# Reading a nanobody interface, one mutation at a time

Our target is the DUF4939 domain-containing protein from Cyprinoidei, and our binder is a nanobody, numbered sequentially along its chain.

Target sequence: MARPASFSGEAALCSGFLLQCSLYLEMQPHLFVTDRAKVSFIISLLSGRALQWAEALWTAQSPQIHSLEGFVKHFREVFGQSTTE

Starting nanobody sequence: QVKLQQSGGGLVQPGGSLRLSCAASESISGFFILGWYRQAPGNQRELVATIFSSGRIYYADSVKGRFTISRDNAKNTVYLQMNNLEPGDTAVYYCNLNVVYEGGAATDYWGQGTQVTVSS

Modelled complex:
Amino acid sequence: MARPASFSGEAALCSGFLLQCSLYLEMQPHLFVTDRAKVSFIISLLSGRALQWAEALWTAQSPQIHSLEGFVKHFREVFGQSTTE
Amino acid sequence: QVKLQQSGGGLVQPGGSLRLSCAASESISGFFILGWYRQAPGNQRELVATIFSSGRIYYADSVKGRFTISRDNAKNTVYLQMNNLEPGDTAVYYCNLNVVYEGGAATDYWGQGTQVTVSS
Repeated sequence: MARPASFSGEAALCSGFLLQCSLYLEMQPHLFVTDRAKVSFIISLLSGRALQWAEALWTAQSPQIHSLEGFVKHFREVFGQSTTE
Repeated sequence: QVKLQQSGGGLVQPGGSLRLSCAASESISGFFILGWYRQAPGNQRELVATIFSSGRIYYADSVKGRFTISRDNAKNTVYLQMNNLEPGDTAVYYCNLNVVYEGGAATDYWGQGTQVTVSS
């Protein structure tokens, strides 16, 4: 299965990136046993300011790095298009 | 499978220095996060210092200016230089490697732990 393309913070690409990540994670549950592993996979696909943001969450020991749902929600709030706020 | 072998540590007087080592059993490339954590009895494990594969380095406020994390890629080893040690630094120190492999699988590895005791 092909890996999702990387994401650097372009808002128009945010929903597509997260969908591709979600599909990849759901198709391979044996590779991703914990939410921490799922979040780590998503972070490995980040670059630029998106990566800098994720690194800050990691060093702050944010509980959102231990919850896929929490991480994705916060990710959308930061990088998503503001049409749903 | 990666193994993390820790060495260093021990008993030291306040103001002293120790260097902890954590050797990985194989080269790590691509995405990774290397970190040092510590845990005192009755407390949760806390992050002390981190090196990201991006090159970014982080230190907890309680050790900033006293501890230095570094990496020797040729030896697949990460170090924690601890200077001006205080009794509050007494803990078991763990190295941690979080890695994402080519297939996308993500996992983390922990070293066995090294006791550091700072006693007056």

Every structure and every binding effect I describe here is computed; none has been measured.

## CDR1 and its neighbors

The first candidate carries two mutations, Phe31 to Glu in CDR1 and Gly104 to Phe in CDR3. In the starting design, which is our first working design, Phe31 packs against the target's Ile43 and Ser44, while Gly104 makes only marginal contact with the target.

Judged against the working design, the pair is predicted to confer much weaker binding, so neither mutation is kept. The model finds no placement it trusts, which means there are no new contacts to interpret. A likely problem is that Glu puts a charge where an aromatic ring met Ile43, but Phe104 came along too, and the two can't be separated.

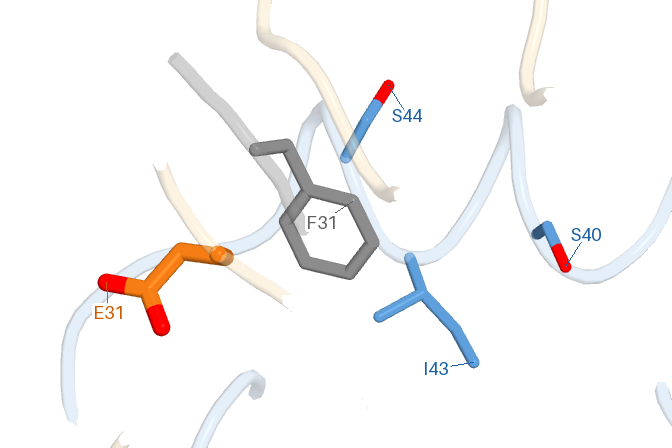
Close-up of Phe31 to Glu, with the old side chain in gray, the new one in orange and the target's Ser40, Ile43 and Ser44 in blue. These views use one predicted model apiece and draw its polar contacts as dashes; the text follows the consensus of the predictions, so the two can differ.

Staying in CDR1, the next candidate has a single mutation, Ile33 to Thr. Ile33 packs on the target's Trp58.

The Ile33 to Thr variant is predicted to lose a great deal of affinity for the target, and the working design stands. Again the modelled pose is too uncertain to read. Thr is smaller and more polar than Ile, so it probably offers Trp58 a poorer hydrophobic partner.

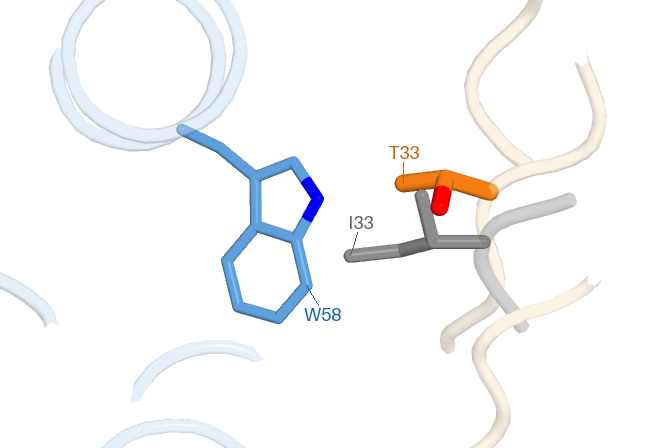
Close-up of Ile33 to Thr, with the target's Trp58.

Now two mutations together: Ile33 to Tyr in CDR1 and Arg56 to Tyr in CDR2. Ile33 is the residue on Trp58. Arg56 packs on the target's Glu55 and forms a salt bridge with it.

Once both are in the sequence, affinity is predicted to be far lower, and both are dropped. No reliable contacts emerge for either Tyr. Losing the positive charge opposite Glu55 plausibly hurts, though the result belongs to the pair and can't be assigned to one position.

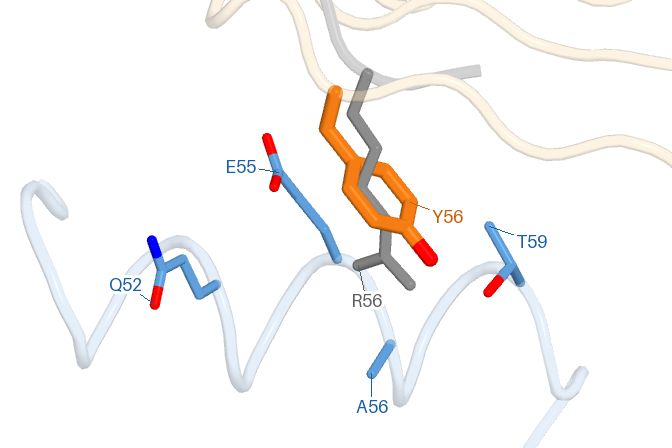
Close-up of Arg56 to Tyr, with the target's Gln52, Glu55, Ala56 and Thr59.

## CDR2, and CDR3 beside it

The next candidate changes CDR2 alone, Tyr58 to Ser. Tyr58 packs on the target's Thr59.

Predicted outcome of Tyr58 to Ser: it stabilizes the complex with the target. The gain is plain, and the mutation joins the working design. Ser58 now hydrogen-bonds to Thr59. Elsewhere the model loses two contacts, Phe52's packing on Thr59 and the hydrogen bond from Gly103's backbone to the target's Tyr24. A small polar side chain may simply suit polar Thr59, but the contact changes alone don't fully account for the improvement.

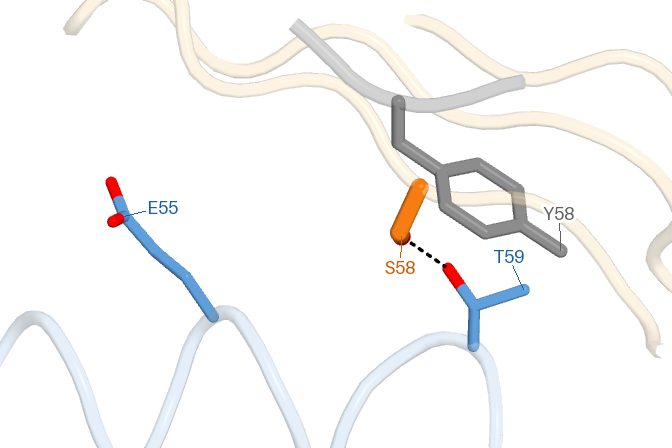
Close-up of Tyr58 to Ser, with the target's Glu55 and Thr59.

With Ser58 in place, we pair Phe31 to Thr in CDR1 with Thr50 to Ile in CDR2. Phe31 still packs on the target's Ile43 and Ser44, and Thr50 hydrogen-bonds to the target's Thr59.

In this model, the pair appears to leave the binder much worse at binding the target. The working design is unchanged. The pose is not dependable enough to say what either new residue touches. Both swaps look costly on paper, since Thr31 gives up an aromatic ring and Ile50 cannot hydrogen-bond through its side chain, but the test doesn't divide the blame.

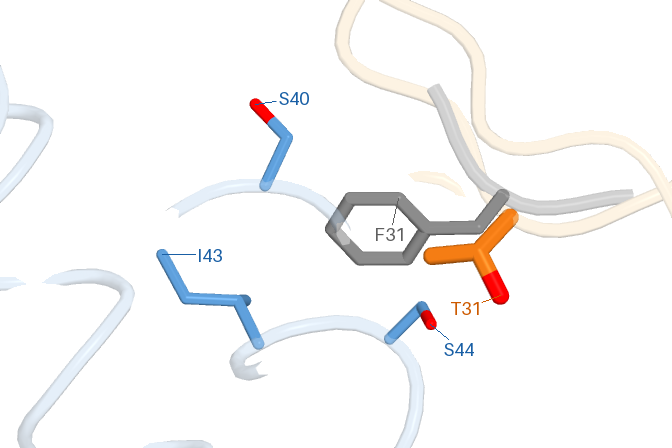
Close-up of Phe31 to Thr, with the target's Ser40, Ile43 and Ser44.

Another pair follows: Arg56 to Trp in CDR2 and Val100 to Tyr in CDR3. Arg56 packs on the target's Glu55, and Val100 packs on the target's Ser40, Phe41 and Ser44.

Judged against the working design, this pair is predicted to confer greatly diminished binding, and it goes no further. The model can't place the variant with confidence. Trp, like Tyr before it at position 56, has no positive charge to offer Glu55. That may contribute, but the larger residue at 100 could matter just as much.

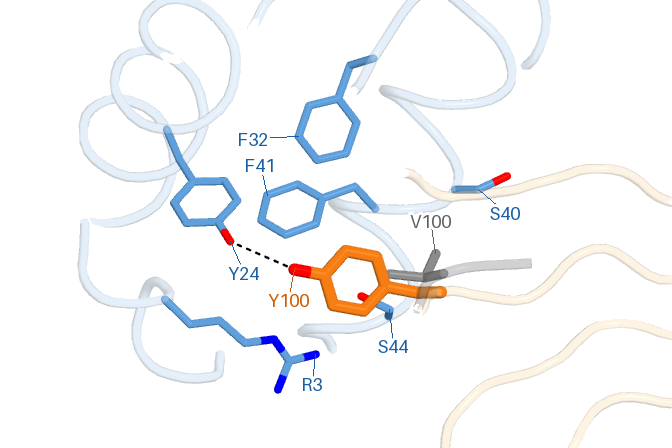
Close-up of Val100 to Tyr, with the target's Arg3, Tyr24, Phe32, Ser40, Phe41 and Ser44.

Next comes a single CDR2 mutation, Phe52 to Leu. In the working design Phe52 packs on the target's Glu55 and Trp58.

The Phe52 to Leu variant is predicted to lose affinity by a wide margin, so Phe52 stays. There is no trustworthy pose from which to read Leu's contacts. Leu is hydrophobic but has no aromatic ring, and that missing ring is a reasonable suspect beside Trp58.

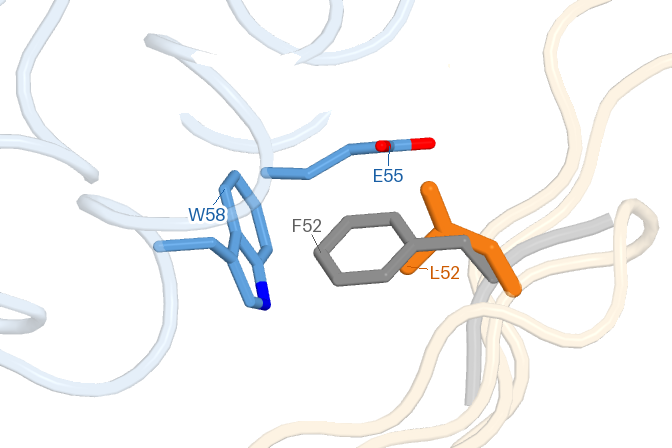
Close-up of Phe52 to Leu, the variant laid onto the earlier design's pose, with the target's Glu55 and Trp58.

## Phe31, Val100 and Phe52

We return to CDR1 with one mutation, Phe31 to Val. The residue being replaced packs on the target's Ile43 and Ser44.

Once Phe31 to Val is in the sequence, affinity is predicted to be much lower, and the working design holds. Val31 keeps no steady contact with the target. The binder's Tyr37 and Asn96 lose their hydrogen bonds to the target's Arg36, and the backbone bond between Ala106 and the target's Leu31 goes too. Two contacts appear, Gly103's backbone bond to Tyr24 and Asp108's packing on Arg36, without rescuing the prediction. Val is hydrophobic but smaller than Phe, so it probably cannot fill the same role.

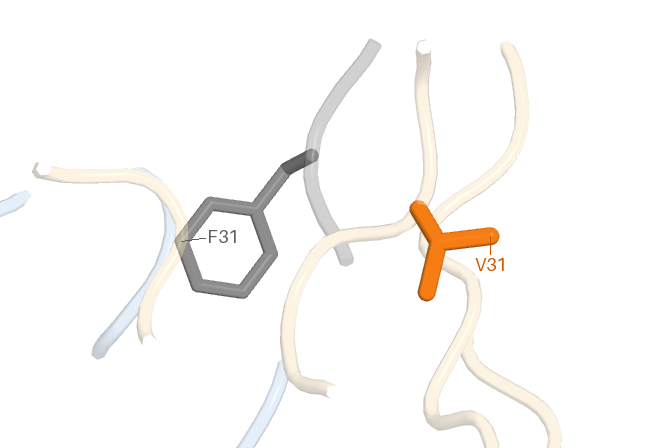
Close-up of Phe31 to Val, the old binder laid onto the new pose, with no target residue close enough to be drawn.

In CDR3, the next candidate has Val100 to Thr. Val100 packs on the target's Ser40, Phe41 and Ser44.

Predicted outcome of Val100 to Thr: it strongly destabilizes the complex with the target. We leave Val100 alone. Thr100 packs only on Ser44. Asp108 gains packing on Arg36, but Ala105 no longer packs on Leu31, and Ala106 loses its backbone hydrogen bond with that same residue. Thr is close to Val in size but more polar, which likely makes it a poorer match for Phe41.

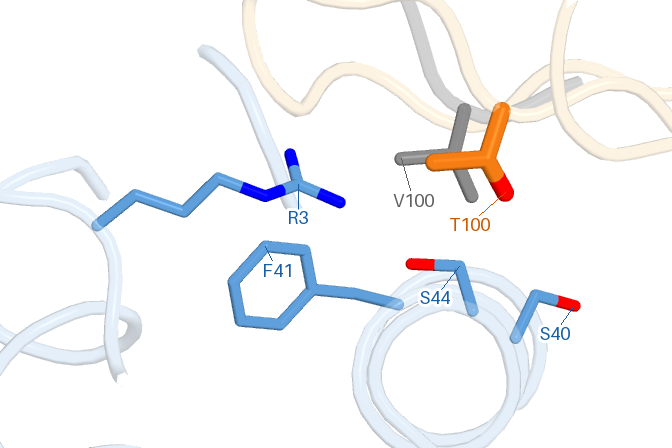
Close-up of Val100 to Thr, with the target's Arg3, Ser40, Phe41 and Ser44.

Here two mutations arrive together, Ile33 to Val in CDR1 and Phe52 to Ile in CDR2. Both original residues pack on the target's Trp58, and Phe52 also packs on Glu55.

In this model, the pair appears to leave the binder far worse at binding the target, and neither mutation is carried on. The new contacts can't be read with any confidence. Both replacements are hydrophobic yet smaller, so Trp58 may be left with less to pack against. Which change matters more is unknown.

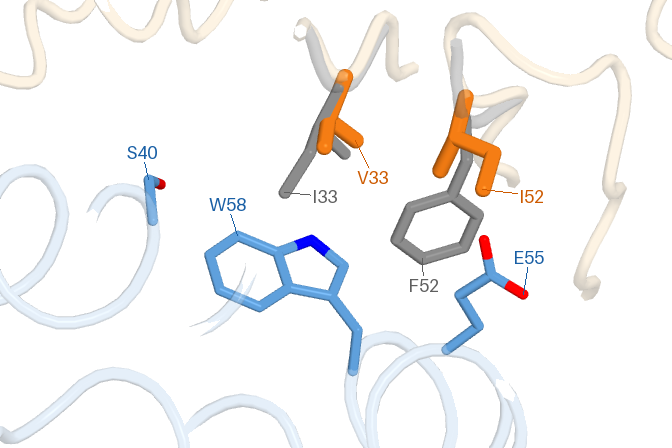
Close-up of Phe52 to Ile and Ile33 to Val, the variant laid onto the earlier design's pose, with the target's Ser40, Glu55 and Trp58.

Phe52 is now mutated alone, to Tyr. The starting point is the same packing on Glu55 and Trp58.

Judged against the working design, Phe52 to Tyr is predicted to confer much weaker binding, and Phe52 remains. Yet Tyr52 keeps both packing partners and adds hydrogen bonds to Thr59's side chain and to the backbone of Glu55 and Thr59. Ala106 loses its backbone bond with Leu31 and its packing on the target's Phe32. The listed contacts don't explain so large a drop; more hydrogen bonds need not mean a better predicted binder.

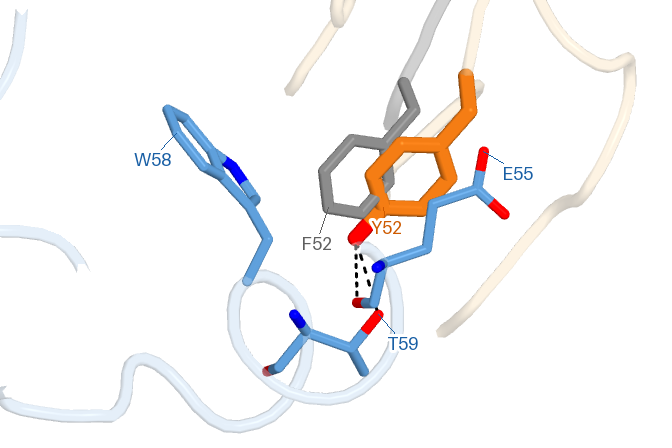
Close-up of Phe52 to Tyr, with the target's Glu55, Trp58 and Thr59.

The same position takes one more single mutation, Phe52 to Met, again replacing the ring that packs on Glu55 and Trp58.

The Phe52 to Met variant is predicted to lose much of its affinity for the target, and the working design keeps its Phe. The modelled pose is too unsure to interpret. Met, like Leu and Ile, is hydrophobic without being aromatic, which may be why it falls short.

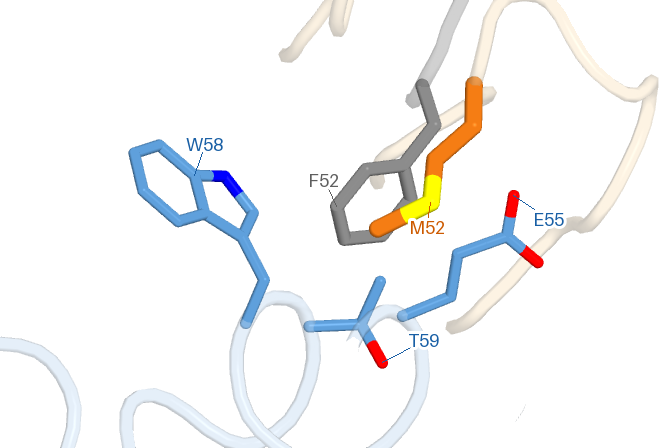
Close-up of Phe52 to Met, with the target's Glu55, Trp58 and Thr59.

## The far end of CDR3

This candidate has a single mutation, Thr107 to Gly. Thr107 sits late in CDR3 and only grazes the target's Ala37.

Once Thr107 to Gly is in the sequence, affinity is predicted to be higher. It is a plain gain, and Gly107 enters the working design. Gly107 itself still only grazes Ala37. Nearby, Asp108 now packs on the target's Arg36, while Ser58 loses its hydrogen bond to Thr59. Opposite charges make the Asp108 contact attractive, but it also appeared in the Val31 and Thr100 variants, which fared badly, so it can't be the whole explanation.

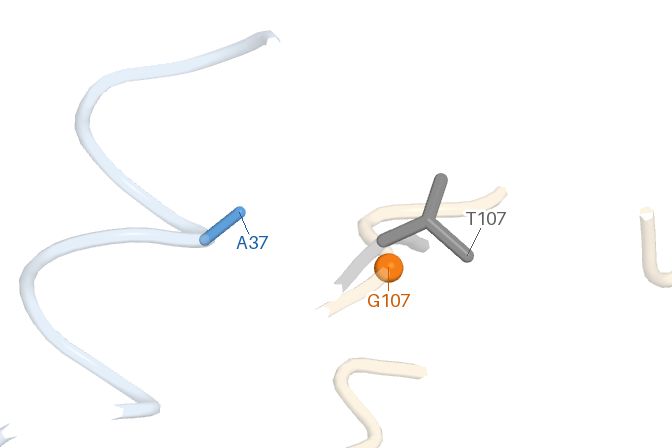
Close-up of Thr107 to Gly, with the target's Ala37.

Two neighbors change at once, Ala105 to Trp and Ala106 to Gly. Ala105 packs on the target's Leu31. Ala106 packs on the target's Phe32 and Ala37 and shares a backbone hydrogen bond with Leu31.

Predicted outcome of the pair: it stabilizes the complex with the target. The improvement is again plain, and both mutations are kept. Trp105 still packs on Leu31, while Gly106 does little more than graze Phe32. Asn98 gains packing on Ser40, Gly104's backbone bonds to Tyr24, and Val100 trades packing on Ser40 for packing on Phe32. Trp's larger hydrophobic surface may suit Leu31 better, but the two mutations were never tested apart.

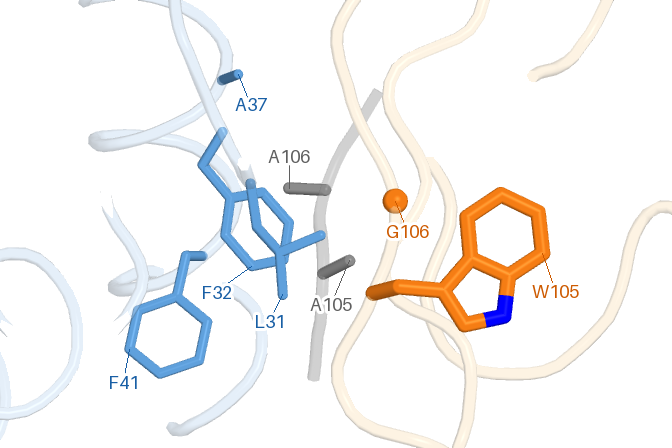
Close-up of Ala106 to Gly and Ala105 to Trp, with the target's Leu31, Phe32, Ala37 and Phe41.

## Ser54 and Ile33

In CDR2, the next mutation is Ser54 to Thr. Ser54 hydrogen-bonds to the target's Glu55.

In this model, Ser54 to Thr appears to leave the binder about as good at binding the target as before. Ser54 stays in the working design. Thr54 makes the same hydrogen bond to Glu55, as one might expect, since both side chains carry a hydroxyl.

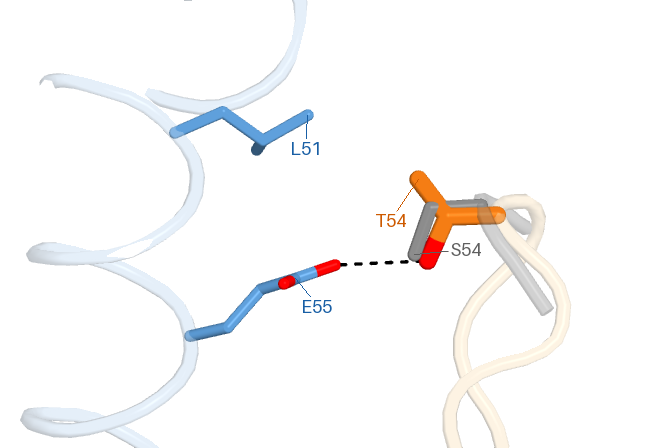
Close-up of Ser54 to Thr, with the target's Leu51 and Glu55.

This candidate combines Ile33 to Met in CDR1 with Ser54 to Tyr in CDR2. Ile33 packs on the target's Trp58, and Ser54 bonds to Glu55.

Judged against the working design, the pair is predicted to confer much poorer binding, so both mutations are set aside. On paper the contacts look richer: Met33 packs on Ser40 and Trp58, and Tyr54 packs on Leu51 and Glu55 while keeping a hydrogen bond to Glu55. The one listed loss is Val100's packing on Phe32. These contacts don't explain the result, nor do they show which mutation is responsible.

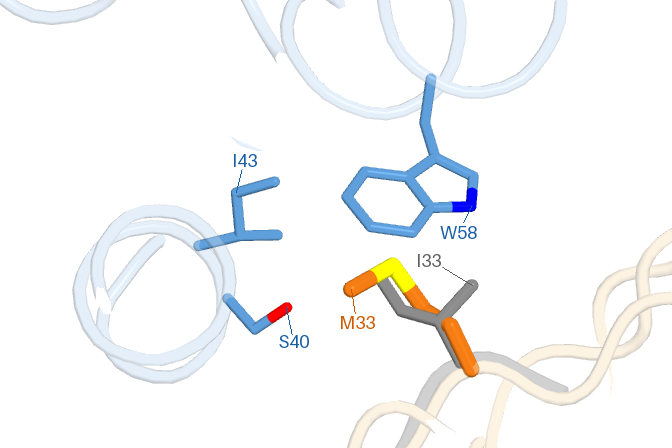
Close-up of Ile33 to Met, with the target's Ser40, Ile43 and Trp58.

## The design that comes out

The overall best carries Tyr58 to Ser, Ala105 to Trp, Ala106 to Gly and Thr107 to Gly. It is predicted to bind far better than the starting design, and its modelled interface is confident.

Final nanobody sequence: QVKLQQSGGGLVQPGGSLRLSCAASESISGFFILGWYRQAPGNQRELVATIFSSGRISYADSVKGRFTISRDNAKNTVYLQMNNLEPGDTAVYYCNLNVVYEGGWGGDYWGQGTQVTVSS

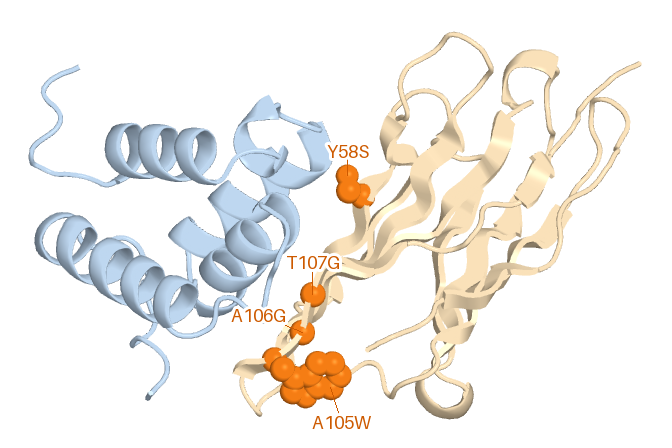
The whole final complex, with the target in pale blue, the binder in pale orange and the side chains that differ from the start as orange spheres.

## What this target wants from a binder

The predictions favor a hydrophobic core. Phe at 52 is the firmest lesson: Leu, Met and even Tyr each fail alone, so a ring over Trp58 seems necessary but not sufficient. Phe at 31 suits Ile43 and Ser44, and Val is no substitute. At 33, Ile is favored over Thr against Trp58; Tyr, Val and Met failed only in company. At 100, Val is favored over Thr beside Phe41, while Tyr's failure there is confounded.

Around that core, polarity matters. Arg56 is worth keeping opposite Glu55, though its replacements were never tested alone. At 54, a small hydroxyl side chain serves, Ser or Thr alike. At 58, Ser is preferred to Tyr.

Late in CDR3, Gly is favored at 107, and Trp105 with Gly106 works as a pair. Asp108 forms a salt bridge with Arg36 in the final model, which makes it sensible to keep, though it was never mutated.

What the predictions advise against is putting charge or extra polarity into the hydrophobic core, trimming its aromatic rings, or trusting a longer tally of contacts to signal a better binder.